Scientist: The target is the allosteric (dimerisation) domain-containing protein of 2-isopropylmalate synthase LeuA, from Gordonia.

Target sequence: MDWNGFTSTYAPEGSIRLGSWTIEPAARDQIDCRATLSIDDRTMSLHAKASGPISAMTSMLYDIGAPIQILSLHQRTSGDQVITFLLCENDDRQCWAAGFGASSDEASVNALIAGANRLLPTARL

Starting nanobody, numbered sequentially: QLQLVESGGGLVQAGGSMRLSCAASRNFDFYEMGWHRQAPGKQRELVAKIFFKFTDYADSVKGRFTISRDNTKNTVYLQMNSLKVEDTAVYYCAAEDFFTSETYWGQGTQVTVSS

Colleague: Every structure and outcome here is a computed prediction, unconfirmed by experiment.

Scientist: The first design is K53→I, in the binder's CDR2, where the lysine rests against target W3. What happens?

Colleague: It is predicted to be neutral, so the starting design remains the parent, the one we build on. Isoleucine also touches W3, and its hydrocarbon may simply stand in for the lysine's stem.

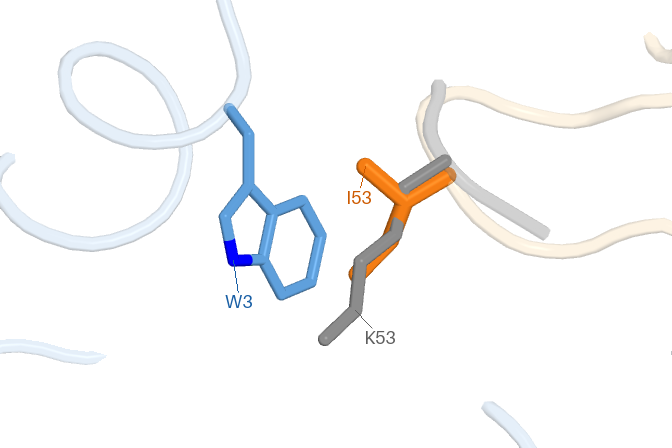
K53→I beside target W3, with the old side chain gray, the new one orange and target residues blue. Here and below, any dashes link polar atoms that lie close in one sampled model; the text goes by what most predictions agree on, which may be fewer bonds.

Scientist: What about K53→F + E96→R? Besides the W3 contact, this involves CDR3's salt bridge from E96 to target R76.

Colleague: The predicted effect is strongly negative, and no reliable binding arrangement emerges. Arginine would plausibly repel R76, but the ring at 53 could also fit badly, and the two effects can't be separated.

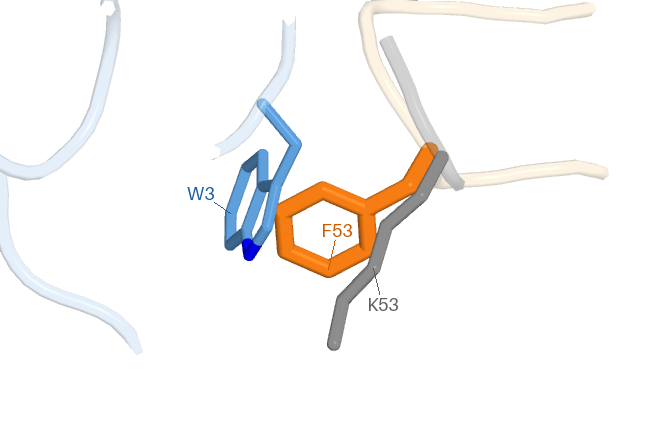
K53→F near target W3, with the variant laid onto the parent's pose.

Scientist: And F98→M? This CDR3 phenylalanine touches target H74, R76, I83 and F85, and has a backbone hydrogen bond to R76.

Colleague: The modelled interaction gets weaker. Methionine keeps only the packing against R76 and F85. Binder F51 gains target F6, but binder F30 loses F85, and binder F54 loses target I83 and F100. A flexible chain probably covers these strands less well than a flat ring.

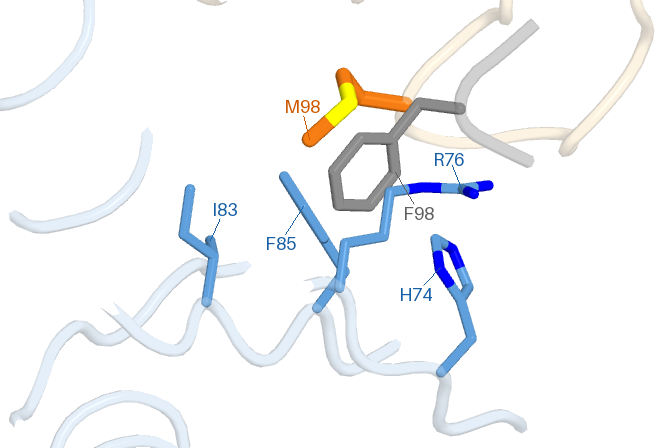
F98→M with target H74, R76, I83 and F85.

Scientist: Next is F54→Y + T55→Y, in CDR2. F54 lies among target W3, S78, Q81, I83 and F100, with a backbone hydrogen bond to S78. T55 only grazes target S78 and G79.

Colleague: That design is inferior by the score. Y54 loses F100 and the hydrogen bond, Y55 stays peripheral, and binder F98 loses target H74. The added hydroxyl at 54 may suit this largely hydrophobic site poorly, though either substitution could be responsible.

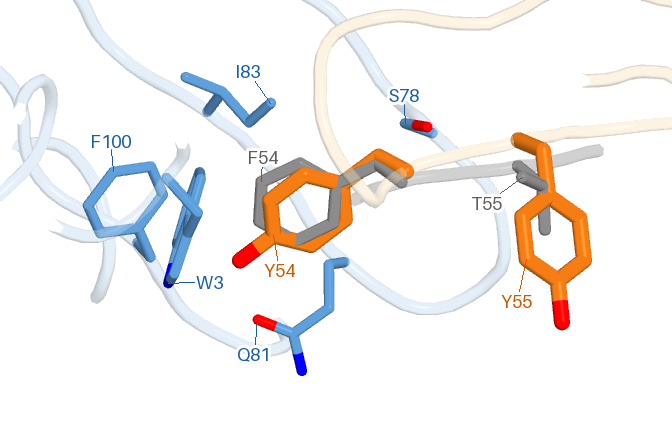
F54→Y + T55→Y with target W3, S78, Q81, I83 and F100.

Scientist: How does F98→W fare, replacing the ring that lies over target H74, R76, I83 and F85?

Colleague: It is predicted to strengthen binding, and this design becomes the parent. Tryptophan keeps those contacts and the backbone bond to R76, and also reaches target Q75. Binder D56 gains a hydrogen bond to the backbone of target G79. Given the methionine result, a broad aromatic face seems to suit this surface.

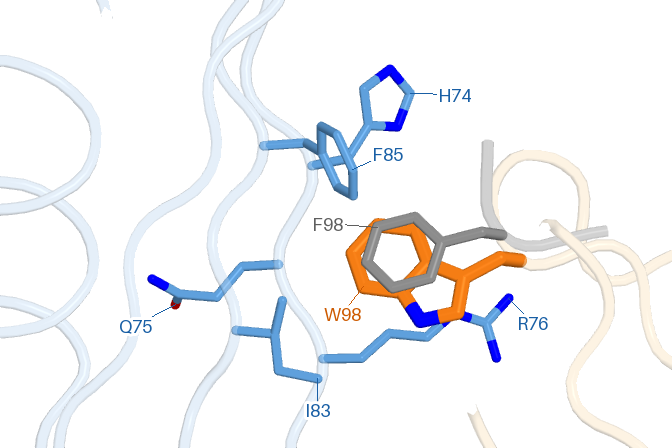
F98→W with target H74, Q75, R76, I83 and F85.

Scientist: Then S101→T, in CDR3, where the serine hydrogen bonds to target R76?

Colleague: The predicted effect is negligible, and the parent stays. Threonine hardly reaches R76, and binder F99 loses target W96. The serine's hydrogen bond therefore looks dispensable.

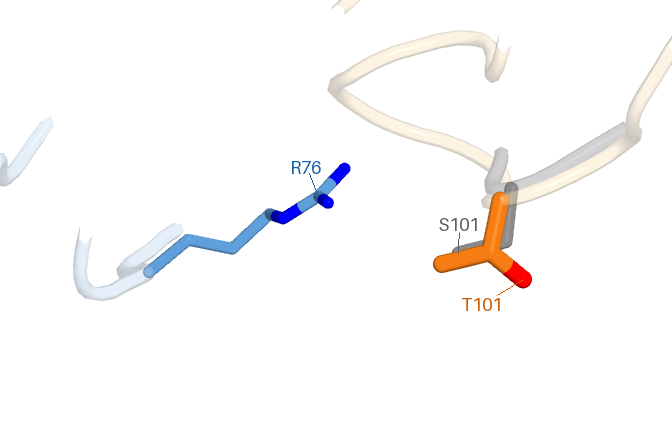
S101→T beside target R76.

Scientist: What does D97→Q do? This CDR3 aspartate meets the target through a backbone hydrogen bond to R76.

Colleague: It is predicted to be deleterious. Glutamine retains that bond, so the contacts don't explain the result. Perhaps the side chain influences the loop's shape.

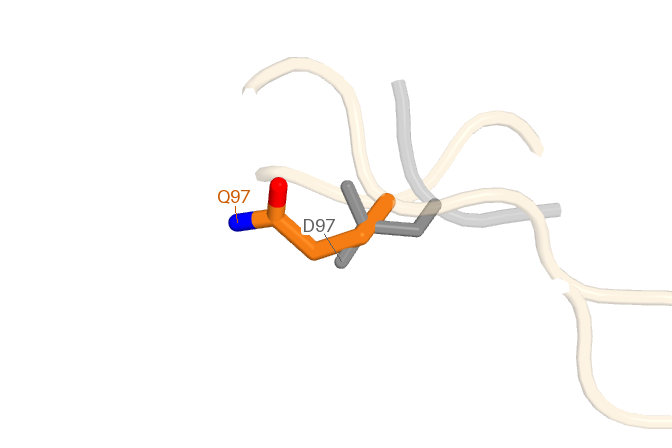
D97→Q, with no target residue near enough to be drawn.

Scientist: Consider W98→T + F99→L. W98 spans target H74, Q75, R76, I83 and F85, while its neighbour F99 touches target H74, F85 and W96.

Colleague: The modelled interaction gets much weaker, and the nanobody can't be placed with confidence. Removing both rings probably strips CDR3 of its main packing surface, though each substitution's share is unknown.

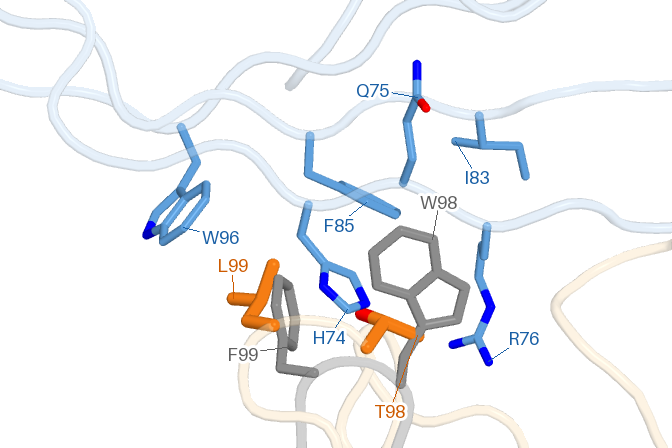
W98→T + F99→L with target H74, Q75, R76, I83, F85 and W96.

Scientist: And W98→P + S101→F, changing that same tryptophan along with the serine that bonds to target R76?

Colleague: This is far inferior by the score. P98 touches only target F85, while F101 lies against H74 and R76. Other contacts shift: binder F51 and F99 gain contacts on the target's helix, while binder F30, F52 and K53 lose F85, M1 and W3 respectively. Losing the tryptophan's coverage is a likely cause, but F101 may contribute.

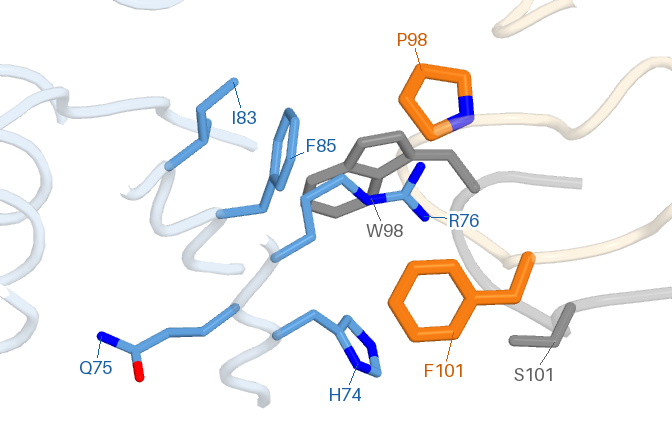
W98→P + S101→F with target H74, Q75, R76, I83 and F85.

Scientist: Back in CDR2, what about F54→R, amid target W3, S78, Q81, I83 and F100?

Colleague: It is predicted to weaken binding greatly. There is no dependable complex to inspect, but burying a charge among mostly nonpolar side chains, with no acidic partner in that group, is probably costly.

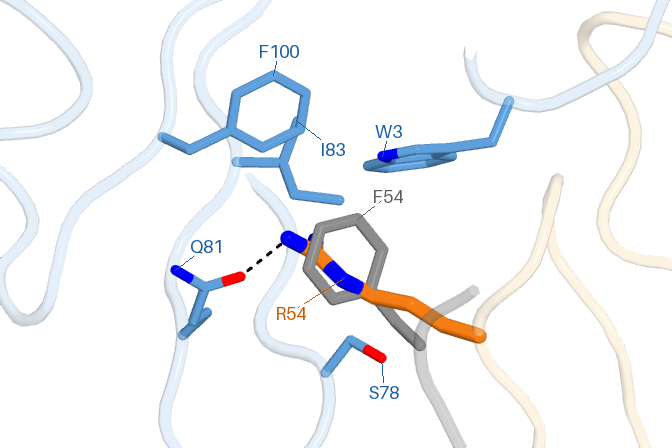
F54→R with target W3, S78, Q81, I83 and F100.

Scientist: How about D97→T, at the position with the backbone bond to target R76?

Colleague: The predicted effect is severely negative, leaving the binding geometry uncertain. Threonine branches close to the backbone and might disfavor the conformation CDR3 needs, although there are no contacts to check that against.

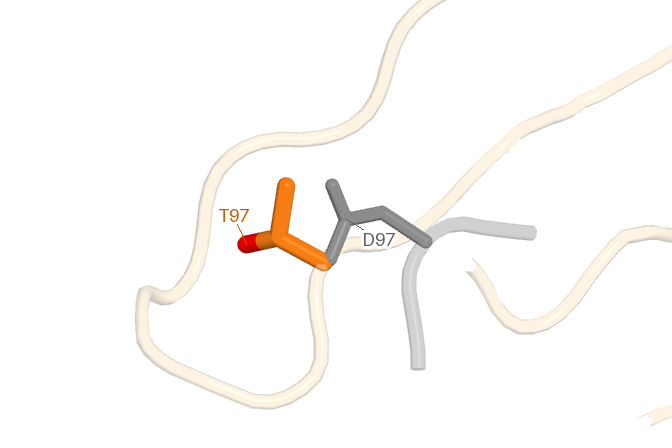
D97→T, with no target residue within drawing range.

Scientist: Now K53→I comes up on the parent carrying W98. The lysine still touches target W3.

Colleague: Here it is predicted to be beneficial, and it is carried forward. Isoleucine keeps the W3 contact, while binder D56 loses its bond to target G79. A nonpolar side chain suits a tryptophan neighbour, but the contacts don't explain why it was neutral before. A substitution's value can depend on the rest of the binder.

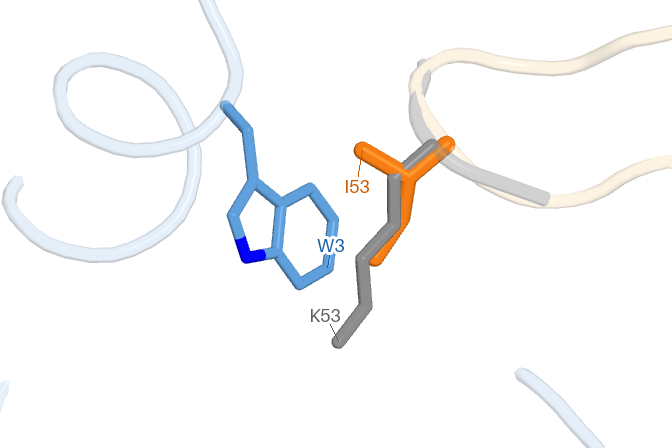
K53→I next to target W3.

Scientist: What of F52→Y + T103→L? F52, in CDR2, sits against target M1, D2, W3 and F6. T103, in CDR3, has no consistent contact.

Colleague: The modelled interaction gets stronger, and both substitutions join the parent. Y52 keeps the same neighbours, and L103 still makes no steady contact. In the binder's framework, R69 takes over from N71 in hydrogen bonding to M1's backbone, and N71 now packs against M1. Binder F30 loses target F6. Tyrosine may suit the partly polar end of the target chain, but neither substitution can be credited alone.

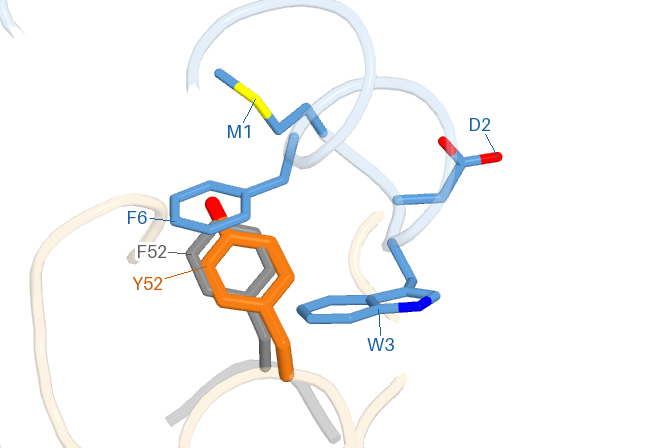
F52→Y with target M1, D2, W3 and F6.

Scientist: And D97→P, again replacing the aspartate whose backbone bonds to target R76?

Colleague: The predicted effect is positive, making this the new parent. Proline retains the bond. Binder E32 gains a salt bridge to R76, E96 packs against that arginine, and binder K49 bonds to the backbone of target T77, while W98 and S101 give up their hydrogen bonds to R76. Proline may hold the loop in a favorable shape that glutamine and threonine don't encourage.

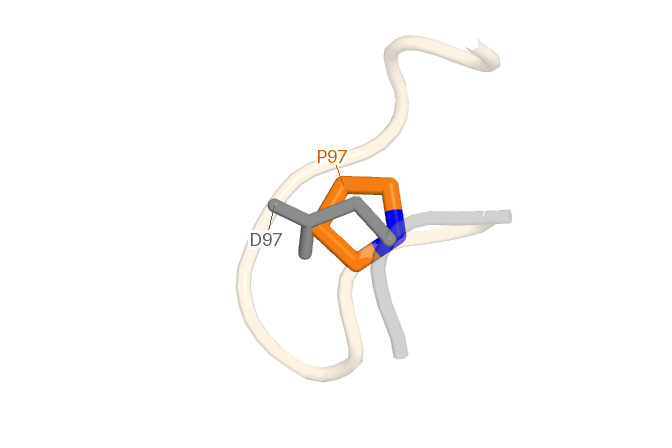
D97→P, with no target residue close enough to appear.

Scientist: What happens with F30→V + P97→E? F30, in CDR1, touches target Y10 and F85, and P97 has that backbone bond to R76.

Colleague: The pair is predicted to weaken binding. Valine reaches only Y10, and glutamate scarcely meets R76. Binder K49 loses target T77 and F99 loses H74, although F54 and D56 gain contact with target S78. A smaller side chain at 30, a looser loop at 97, or both could account for it.

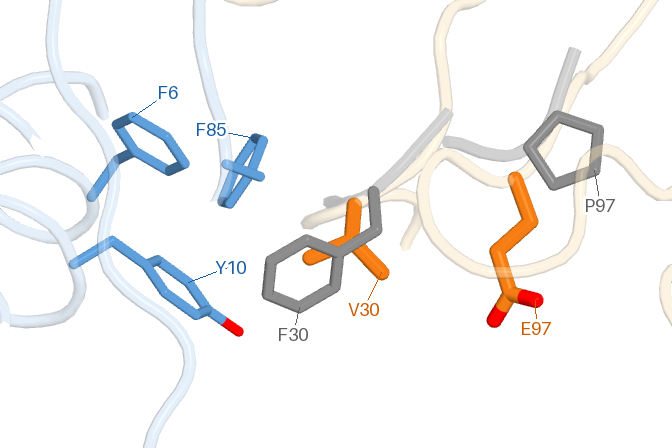
F30→V + P97→E with target F6, Y10 and F85.

Scientist: And I53→Y, where the isoleucine leans on target W3?

Colleague: It is predicted to be highly deleterious. Tyrosine still touches W3, and binder F54 gains target S78, but R69 loses its bond to target M1. Those modest changes hardly explain so large a drop. A bulky ring here may disturb how CDR2 sits.

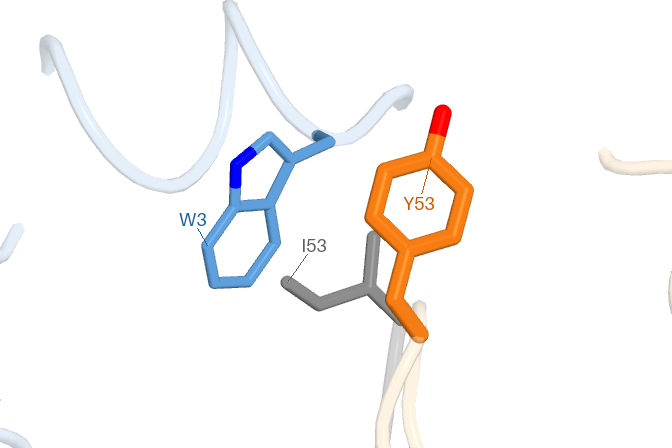
I53→Y beside target W3.

Scientist: Which design is best overall?

Colleague: The one carrying F52→Y + K53→I + D97→P + F98→W + T103→L. It is far superior to the start by the score, and its interface is predicted with confidence.

Its sequence: QLQLVESGGGLVQAGGSMRLSCAASRNFDFYEMGWHRQAPGKQRELVAKIFYIFTDYADSVKGRFTISRDNTKNTVYLQMNSLKVEDTAVYYCAAEPWFTSELYWGQGTQVTVSS

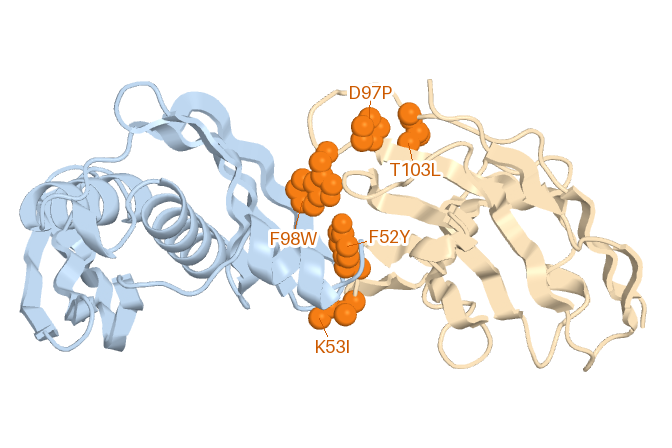
The whole final complex, with the target pale blue, the binder pale orange and side chains that differ from the start as orange spheres.

Scientist: So what does this target want from a binder?

Colleague: The predictions favor aromatic coverage of the target's strands and neighbouring helix. Binder position 98 does best with tryptophan, spanning target H74 to R76, I83 and F85, and position 54 with phenylalanine, against target W3, Q81, I83 and F100. Binder F30, F51 and F99 gather around target F85, though none is tested alone. Near the target's N-terminus, the best design has tyrosine at 52, whose benefit is inseparable from L103's, and isoleucine at 53, which helps only once W98 is present.

Around target R76, they favor proline at binder position 97, with acidic partners at 32 and 96, while the hydrogen bond from S101 seems optional. They argue against arginine at 54, tyrosine at 53, glutamine or threonine at 97, and giving up the aromatic ring at 98. Reversing the charge at 96 also looks risky, although that evidence comes only from a paired substitution.